The target is a DUF1508 domain-containing protein from Bacillales.

Target sequence: MEGNIQVNGKHYQCECTYDGDSQYNVQVRNGKNVVANYKISAGSEGEVLESAQAHFAADVELGNVKG

Starting antibody Fv, with each chain numbered sequentially: VH: EVQLVESGGGLVQPGGSLRLSCAASGFTFRYAAMNWVRQAPGKGLEWVGEISNIFLKYTTHYAESVKGRFTISRDDSKNSLYLQMNSLKTEDTAVYYCARAYNRYNSSGSYTTGFGPWGQGTTVTVSS VL: DIVMTQTPLSLSVTPGQPASISCKSSQSVVDSDGNINLNWVLQKPGQSPQRLIYEASKRFSGVPDRFSGSGSGTDFTLKISRVEAEDVGVYYCMQTLKGTTFGQGTKLEIK

In silico complex, binder last:
Amino acid sequence: MEGNIQVNGKHYQCECTYDGDSQYNVQVRNGKNVVANYKISAGSEGEVLESAQAHFAADVELGNVKG
Amino acid sequence: EVQLVESGGGLVQPGGSLRLSCAASGFTFRYAAMNWVRQAPGKGLEWVGEISNIFLKYTTHYAESVKGRFTISRDDSKNSLYLQMNSLKTEDTAVYYCARAYNRYNSSGSYTTGFGPWGQGTTVTVSS
Amino acid sequence: DIVMTQTPLSLSVTPGQPASISCKSSQSVVDSDGNINLNWVLQKPGQSPQRLIYEASKRFSGVPDRFSGSGSGTDFTLKISRVEAEDVGVYYCMQTLKGTTFGQGTKLEIK
């Protein structure tokens, strides 16, 4: 599953792979660069991108994201 | 710029009630875990409670000292956090701060990180 | 509940010298995935608290690199490599694994 998230007006592409047991592996990209990887628990596919946005927004605010 | 502004403090008698508000701006409020922390005069910091983000379904947790008397709520459409304080005691006298944190979750459950920034605080005095 | 114990409770330091503050928790503050739920906060005189360190060792943006955090499990340390006048205040450790609890605070003064 692929999607898009937005933090601070900038768009990032997300690649989401189901890993069983309501777990997803999420890769966040800025263009060709991978800027974050997460393992996200979600109750449905509809929540994966919202959760990824929350994780990534936190990392951006905390200074953990490398562009 | 992230801003947190508390209001609603004042003087109240023991057994009374007050409702505090925290107005938030400069971040996506629904993604944040919001906290109340208090500081009695001349004392250290004491956590009051937390309300989680939208993904954890706004679950609340409270310090034992306030459980059953205080209720945390939020209105994400107004970027506002609330603390309803009932059955107030003199030991509830403090400056009350709101603070932002983040809920994250993974294969083992949830955790809280990135605690801060903090508001300026609002003063509650419970006195006869 | 998890009790956080700081030592010392008061510290008087000559400017330019290092300072070290210990924080011990009554239980591990590391979750089952290895995340460390230990934070450091500074309250300068007359001000609201301000964030310094999260996840034991990660500095918030804008926090000078003379502040460093270390430790794991139940034993944690905040170090200031060269104390400056602006560093005066009360330092709190805090855990966020089970509810939130603060240490008693360590007052840092310049002598």
């Amino acid at each position: 599953m692929e999607g898009n998230i937005q933090v601070n007006g900038k768009h990032y592409q997300c690649e989401c792979t189901y890993d069983g047991d309501s777990q997803y592996n999420v890769q966040v990209r800025n263009g060709k660069n991978v800027v974050a990887n997460y393992k996200i628990s979600a109750g449905s596919e509809g929540e994966v991108l919202e959760s990824a946005q929350a994780h990534f927004a936190a990392d951006v605010e905390l200074g953990n994201v490398k562009g | 710029e992230v801003q947190l502004v508390e209001s609603g403090g004042g003087l109240v008698q023991p057994g009374g009630s007050l409702r505090l508000s925290c107005a938030a701006s400069g971040f996506t409020f629904r993604y944040a875990a919001m906290n109340w922390v208090r500081q009695a005069p001349g004392k250290g910091l004491e956590w009051v409670g937390e309300i989680s983000n939208i993904f954890l379904k706004y679950t609340t947790h409270y310090a034992e000292s306030v459980k059953g008397r205080f209720t945390i709520s939020r209105d994400d459409s107004k970027n506002s956090l609330y603390l309803q304080m009932n059955s107030l005691k003199t030991e509830d006298t403090a400056v009350y701060y709101c603070a932002r944190a983040y809920n994250r979750y993974n294969s083992s459950g949830s955790y809280t990180t990135g605690f801060g920034p903090w508001g300026q605080g609002t003063t509650v005095t419970v006195s006869s | 509940d998890i009790v956080m114990t700081q030592t010392p409770l008061s510290l008087s330091v000559t400017p330019g010298q290092p300072a070290s503050i210990s924080c011990k928790s009554s239980q591990s503050v590391v979750d089952s995935d290895g995340n460390i739920n230990l934070n450091w906060v500074l309250q300068k005189p007359g001000q609201s608290p301000q964030r310094l360190i999260y996840e034991a060792s990660k500095r918030f943006s804008g926090v000078p690199d003379r502040f460093s955090g270390s430790g794991s499990g139940t034993d944690f340390t905040l170090k200031i490599s060269r104390v400056e006048a602006e560093d005066v205040g009360v330092y709190y450790c805090m855990q966020t694994l089970k509810g939130t609890t603060f240490g008693q605070g360590t007052k840092l003064e310049i002598k």

All structures and binding effects here are computed predictions that would need confirming by experiment.

The first mutant carries heavy-chain Y102S, and its engagement with the target likely fades. In the starting design, this CDR-H3 tyrosine rests against the target's A58. Serine keeps a hydroxyl but gives up the ring, and the mutant cannot be placed on the target with confidence. A side chain this short probably leaves the alanine's methyl group uncovered.

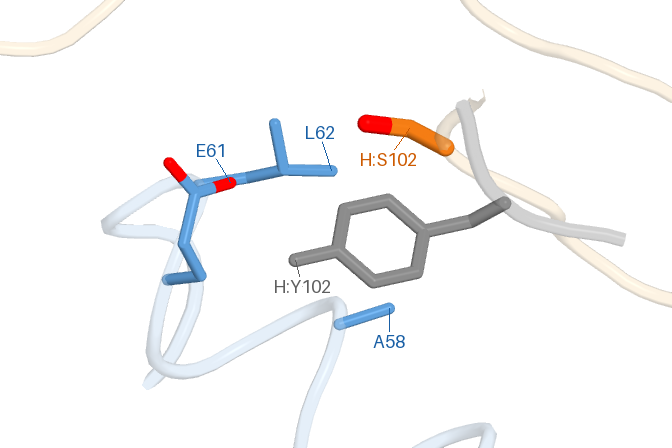
Heavy-chain Y102S is laid onto the earlier design's pose, with the old side chain gray, the new one orange and target residues A58, E61 and L62 blue. Only one of the repeated predictions is pictured each time, with dashes for its possible hydrogen bonds; only those that persist from model to model count as bonds in the text.

With heavy-chain R100Y in place, predicted binding is weaker than for the current lead, still the starting design. This CDR-H3 arginine forms a salt bridge with the target's E61. The mutant has no reliable bound structure, but a neutral tyrosine cannot replace that charge pairing, which may explain the loss.

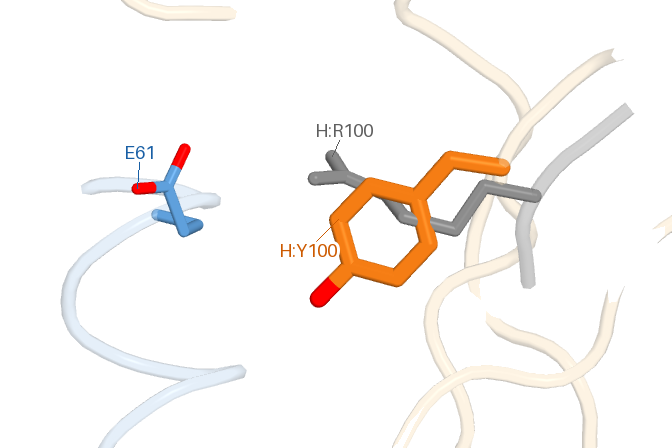
Heavy-chain R100Y is shown with target residue E61.

Carrying heavy-chain Y102A, the binder is expected to form a weaker interaction than the current lead does. The ring that lay against the target's A58 shrinks to a methyl group, and the binding geometry becomes uncertain. Since polar serine and nonpolar alanine both fall short, the missing ingredient is probably bulk.

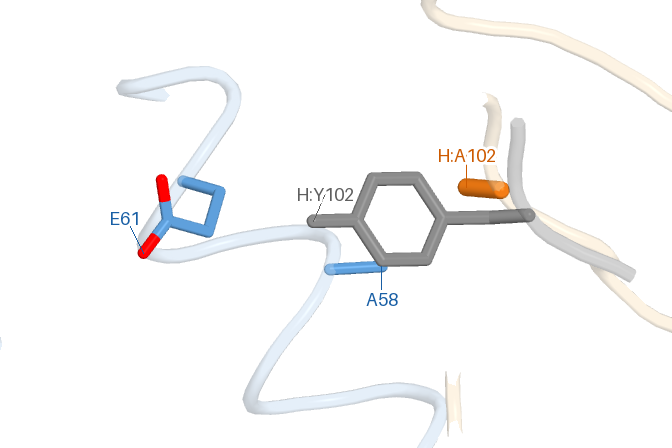
Heavy-chain Y102A is shown with target residues A58 and E61.

In the presence of heavy-chain Y31S, modelled binding appears diminished. This tyrosine, in CDR-H1, hydrogen bonds to the target's Q53 and lies against both Q53 and A54 on a helix. No dependable pose emerges for the mutant, though serine seems too short to cover the same surface.

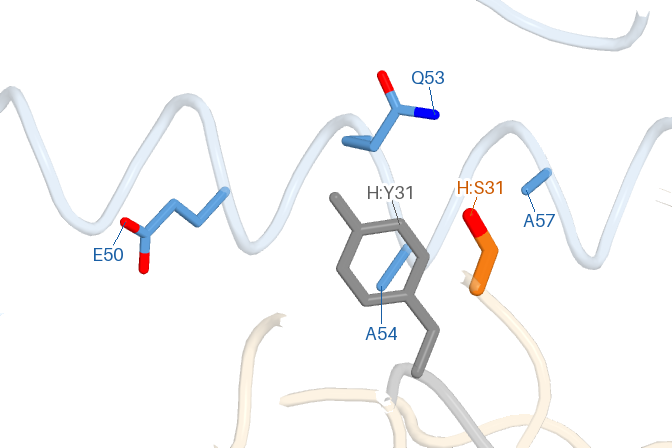
Heavy-chain Y31S is shown with target residues E50, Q53, A54 and A57.

Given heavy-chain F55R, predicted binding drops. The CDR-H2 phenylalanine sits against the target's E50, S51 and A54. Arginine could in principle pair with a nearby glutamate, but the mutant yields no convincing complex. This patch may suit a flat, nonpolar ring better than a flexible, charged chain.

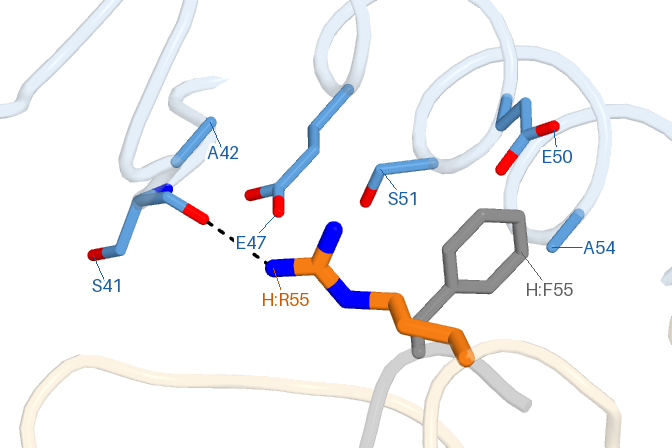
Heavy-chain F55R is shown with target residues including E47, E50, S51 and A54.

With heavy-chain R104N, the binder plausibly binds the target worse. In the current lead, this CDR-H3 arginine leans on the target's H55 and makes a salt bridge with D59. Asparagine is shorter and uncharged, so it presumably struggles to do either, although the mutant's placement is too uncertain to tell.

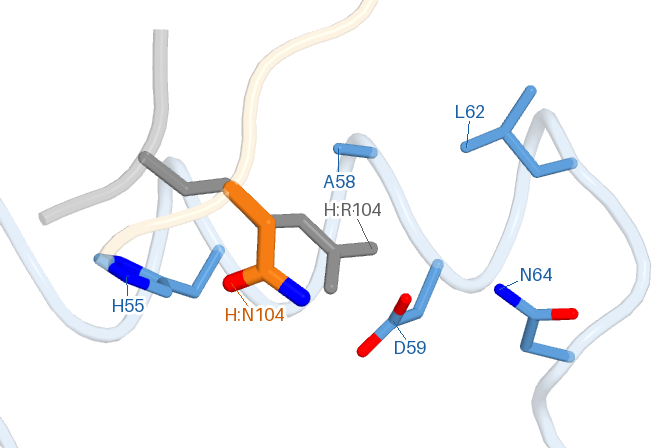
Heavy-chain R104N is laid onto the earlier design's pose, near target residues H55, D59 and L62.

The heavy-chain Y31R mutant's hold on the target likely loosens. The mutation removes the ring that covered the target's Q53 and A54, and no trustworthy bound arrangement takes its place. Arginine has plenty of length and can donate hydrogen bonds, so taken with the serine result, this suggests that the aromatic face matters.

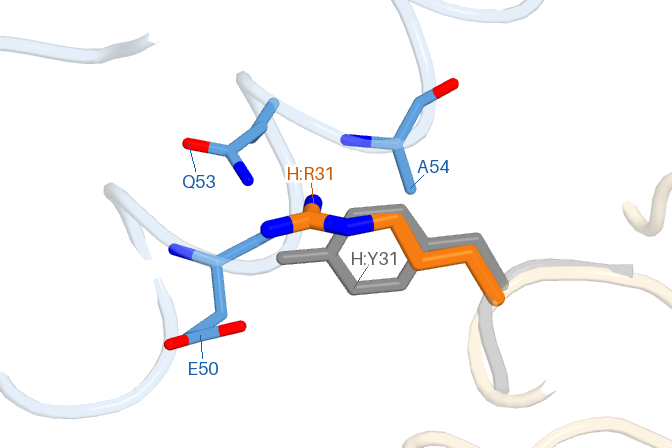
Heavy-chain Y31R is laid onto the earlier design's pose, near target residues E50, Q53 and A54.

With heavy-chain Y31W in place, predicted binding is far stronger than for the current lead. Tryptophan keeps the tyrosine's packing against the target's Q53 and A54 and extends it to E50 and A57, while the hydrogen bond moves from Q53 to E50. These residues lie on successive turns along one face of a helix. The broad indole ring can span them, and its NH is a natural donor for a glutamate, which together probably account for the gain. This mutant becomes the current lead.

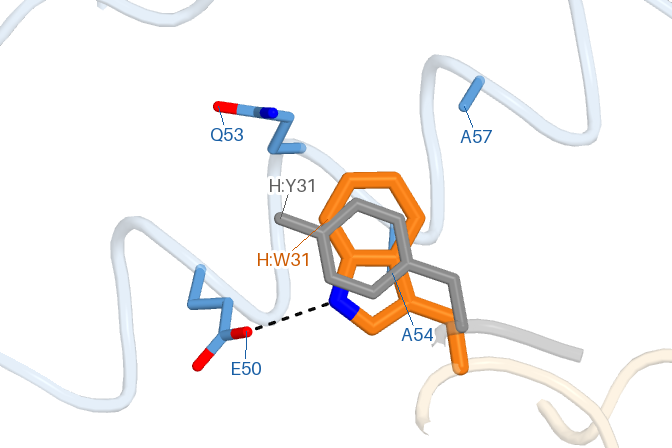
Heavy-chain Y31W is shown with target residues E50, Q53, A54 and A57.

Carrying heavy-chain R100D, the binder forms a far weaker computed interaction than the current lead. The arginine's salt bridge to the target's E61 disappears, and aspartate makes no lasting contact with the target. Reversing the charge may also turn attraction into repulsion. Both this and the tyrosine mutation point to a need for positive charge here.

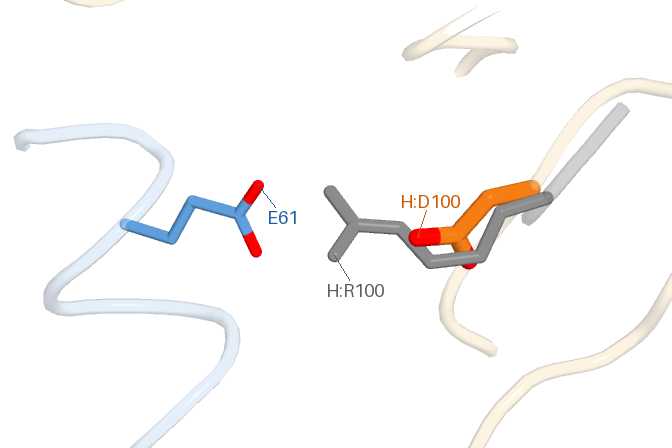
Heavy-chain R100D is shown with target residue E61.

In the presence of heavy-chain F55H, modelled binding appears greatly diminished. In the current lead, phenylalanine contacts the target's E47, E50, S51 and A54, whereas the histidine mutant has no well-defined way of binding. Histidine is also a flat ring, but it is smaller and more polar, so shape alone seems insufficient.

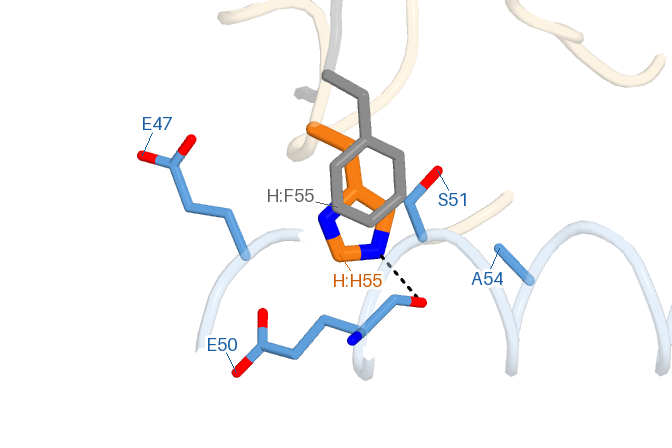
Heavy-chain F55H is shown with target residues E47, E50, S51 and A54.

Given heavy-chain Y102F, predicted binding rises. In the current lead, the tyrosine packs against the target's A58 and L62 and hydrogen bonds to E61. Phenylalanine keeps the packing and gives up that bond, while heavy-chain Y105 gains a hydrogen bond to the target's S51. The ring looks like the useful part, as serine and alanine suggested, and the hydroxyl may cost more to pull out of water than its bond repays. Y102F joins Y31W in the current lead.

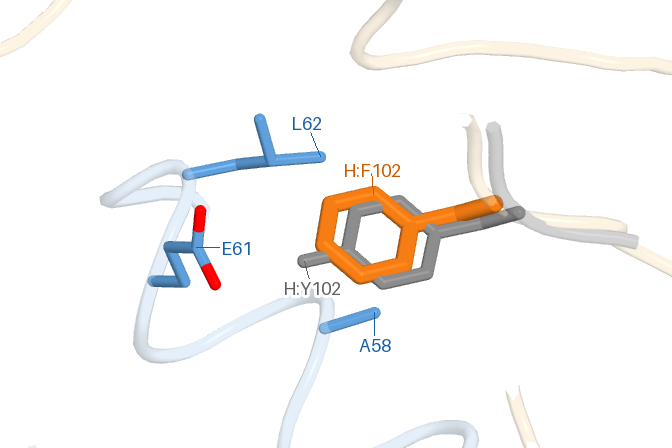
Heavy-chain Y102F is shown with target residues A58, E61 and L62.

With heavy-chain F55V, the binder is predicted to bind much worse. Valine still touches the target's E50 and S51 but loses the phenylalanine's contact with A54, and the bond from heavy-chain Y105 to the target's S51 goes too. Being nonpolar is apparently not enough when the side chain is too short to cover the patch.

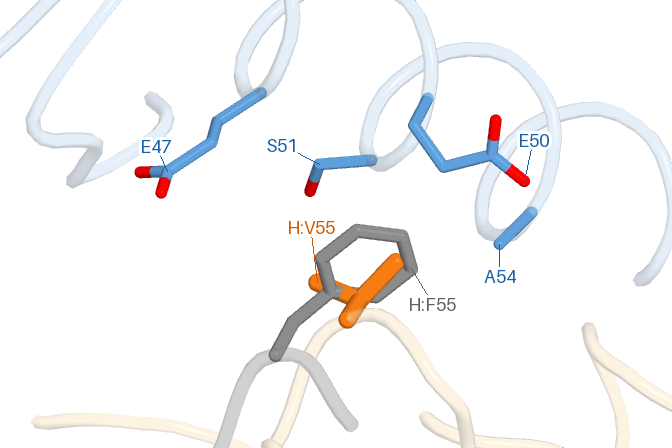
Heavy-chain F55V is shown with target residues E47, E50, S51 and A54.

The heavy-chain F55Y mutant's engagement with the target likely falls off sharply. Tyrosine adds only a hydroxyl to the ring that sits on the target's E50, S51 and A54, yet the complex can no longer be modelled with confidence. There may be no room or bonding partner for a polar group at the ring's tip, though no contacts are available to confirm it.

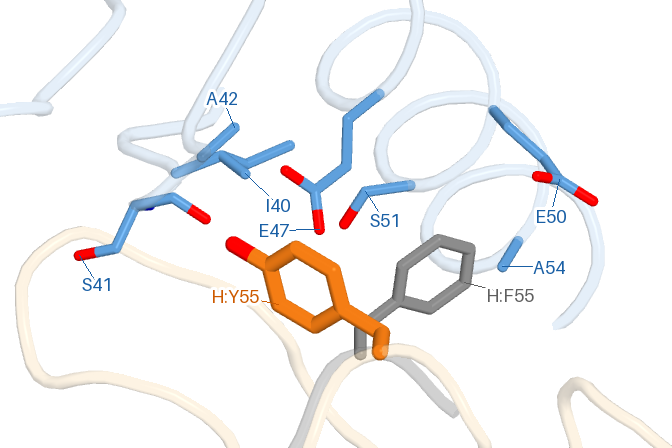
Heavy-chain F55Y is laid onto the earlier design's pose, near target residues including S41, E47, E50, S51 and A54.

With light-chain E55H in place, predicted binding is about the same as for the current lead. This CDR-L2 glutamate only grazes the target's N64, and histidine finds no consistent partner. A position at the rim of the interface probably has little influence with either side chain, and the mutation is not carried forward.

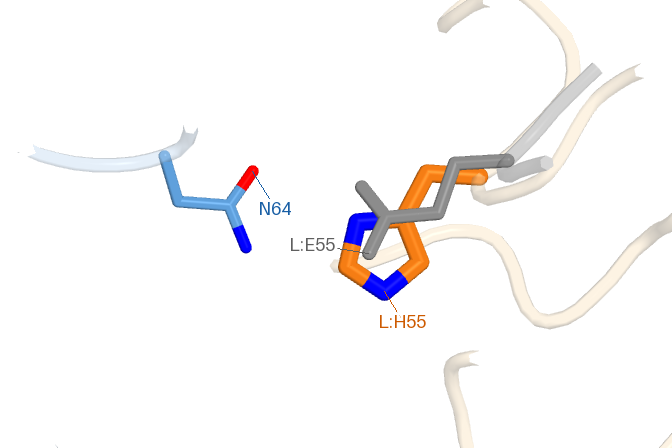
Light-chain E55H is shown with target residue N64.

Carrying heavy-chain W31F, the binder is expected to interact far more weakly than the current lead. Phenylalanine still covers the target's Q53 and A54, but it loses the packing against E50 and A57 and has no NH to bond with E50. Heavy-chain Y105 also loses its hydrogen bond to the target's S51. This supports the idea that tryptophan offers both breadth and a donor, without showing which matters more.

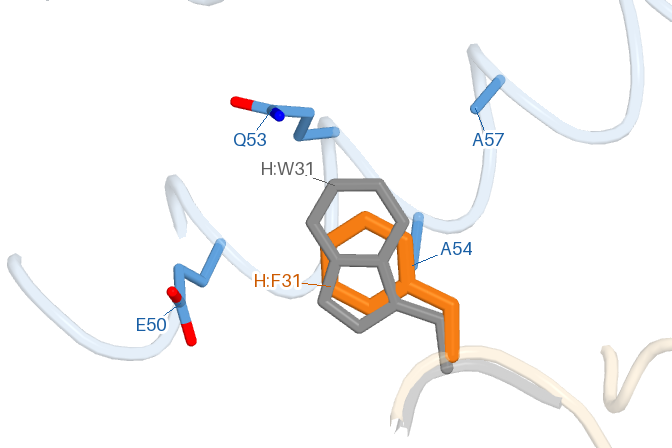
Heavy-chain W31F is shown with target residues E50, Q53, A54 and A57.

In the presence of heavy-chain R104I, modelled binding appears reduced. Isoleucine trades the arginine's salt bridge with the target's D59 for a nonpolar contact with L62, and heavy-chain Y105 again loses its bond to the target's S51. Like asparagine, isoleucine lacks arginine's reach and charge, and either could be the cause.

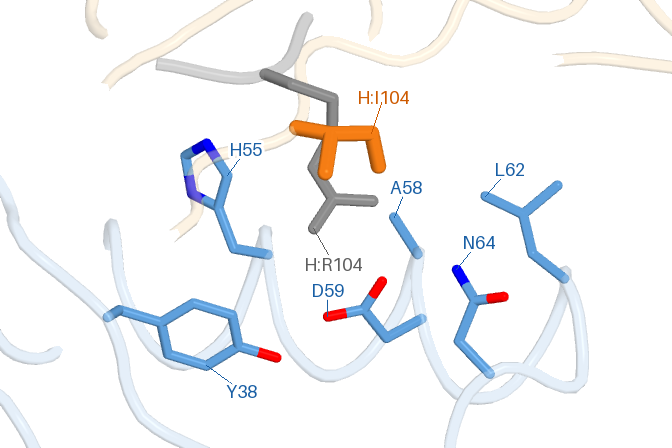
Heavy-chain R104I is shown with target residues including H55, A58, D59 and L62.

Given heavy-chain G114I, predicted binding rises. Glycine and isoleucine alike only brush the target's L62 from this CDR-H3 position, so the visible changes lie elsewhere. Heavy-chain R104 now packs against the target's L62 and gives up its salt bridge with D59. The salt bridge from heavy-chain K57 to the target's E47 is also lost, as is the hydrogen bond from heavy-chain Y105 to the target's S51. These contacts do not readily explain the gain, although replacing a flexible glycine might steady the loop. The mutation is kept.

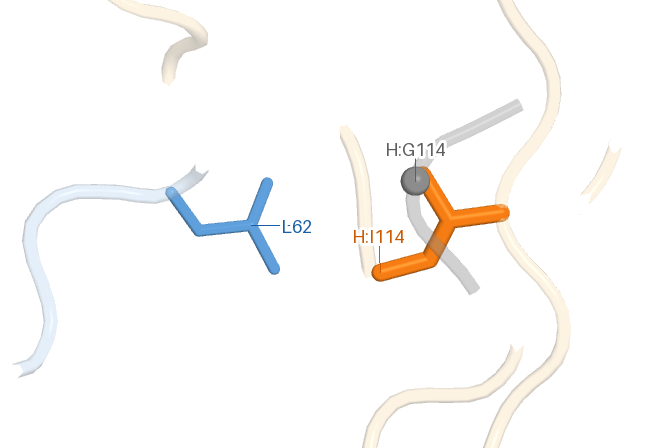
Heavy-chain G114I is shown with target residue L62.

The best design overall combines heavy-chain Y31W, Y102F and G114I. It is predicted to bind far better than the starting design, and its interface is modelled with confidence.

Final sequence: VH: EVQLVESGGGLVQPGGSLRLSCAASGFTFRWAAMNWVRQAPGKGLEWVGEISNIFLKYTTHYAESVKGRFTISRDDSKNSLYLQMNSLKTEDTAVYYCARAFNRYNSSGSYTTIFGPWGQGTTVTVSS VL: DIVMTQTPLSLSVTPGQPASISCKSSQSVVDSDGNINLNWVLQKPGQSPQRLIYEASKRFSGVPDRFSGSGSGTDFTLKISRVEAEDVGVYYCMQTLKGTTFGQGTKLEIK

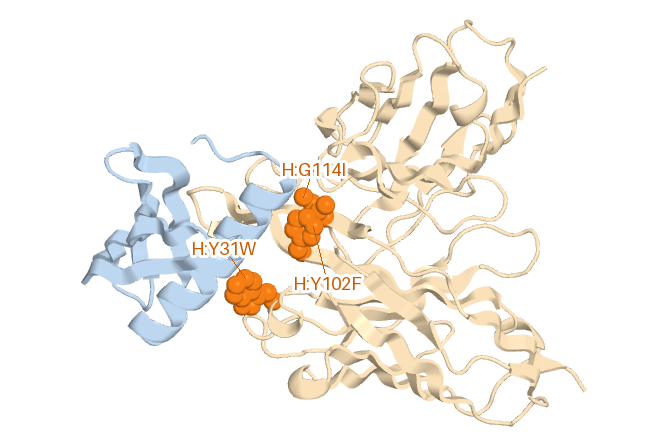
The final complex is shown with the target in pale blue, the binder in pale orange and the side chains that differ from the start as orange spheres.

Against this target, the predictions favor aromatic rings laid along the helical surface from E50 to L62, where small alanines leave room for large side chains. Each site has its own preference. Heavy-chain position 31 does best with tryptophan, which spans the target's E50, Q53, A54 and A57 and hydrogen bonds to E50. Heavy-chain position 55 favors phenylalanine over the target's E50, S51 and A54, with arginine, histidine, valine and even tyrosine all faring worse. Heavy-chain position 102 also favors phenylalanine, which ends up against the target's A58, E61 and L62.

Around those rings, the predictions favor positive charge facing the target's glutamates. Heavy-chain R100 pairs with the target's E61 and is worth keeping. In the final model, light-chain R51 also pairs with E61, heavy-chain R30 pairs with the target's E50, and light-chain Y54 and F60 cover the target's L62, though no mutant tests these positions. Arginine is preferred at heavy-chain position 104 even though its salt bridge does not persist, and isoleucine beats glycine at heavy-chain position 114 for reasons that remain unclear.

The changes to avoid, on these predictions, are shrinking the rings at heavy-chain positions 31, 55 and 102, adding polar groups to the phenylalanines at 55 and 102, and replacing heavy-chain R100 with a neutral or acidic side chain.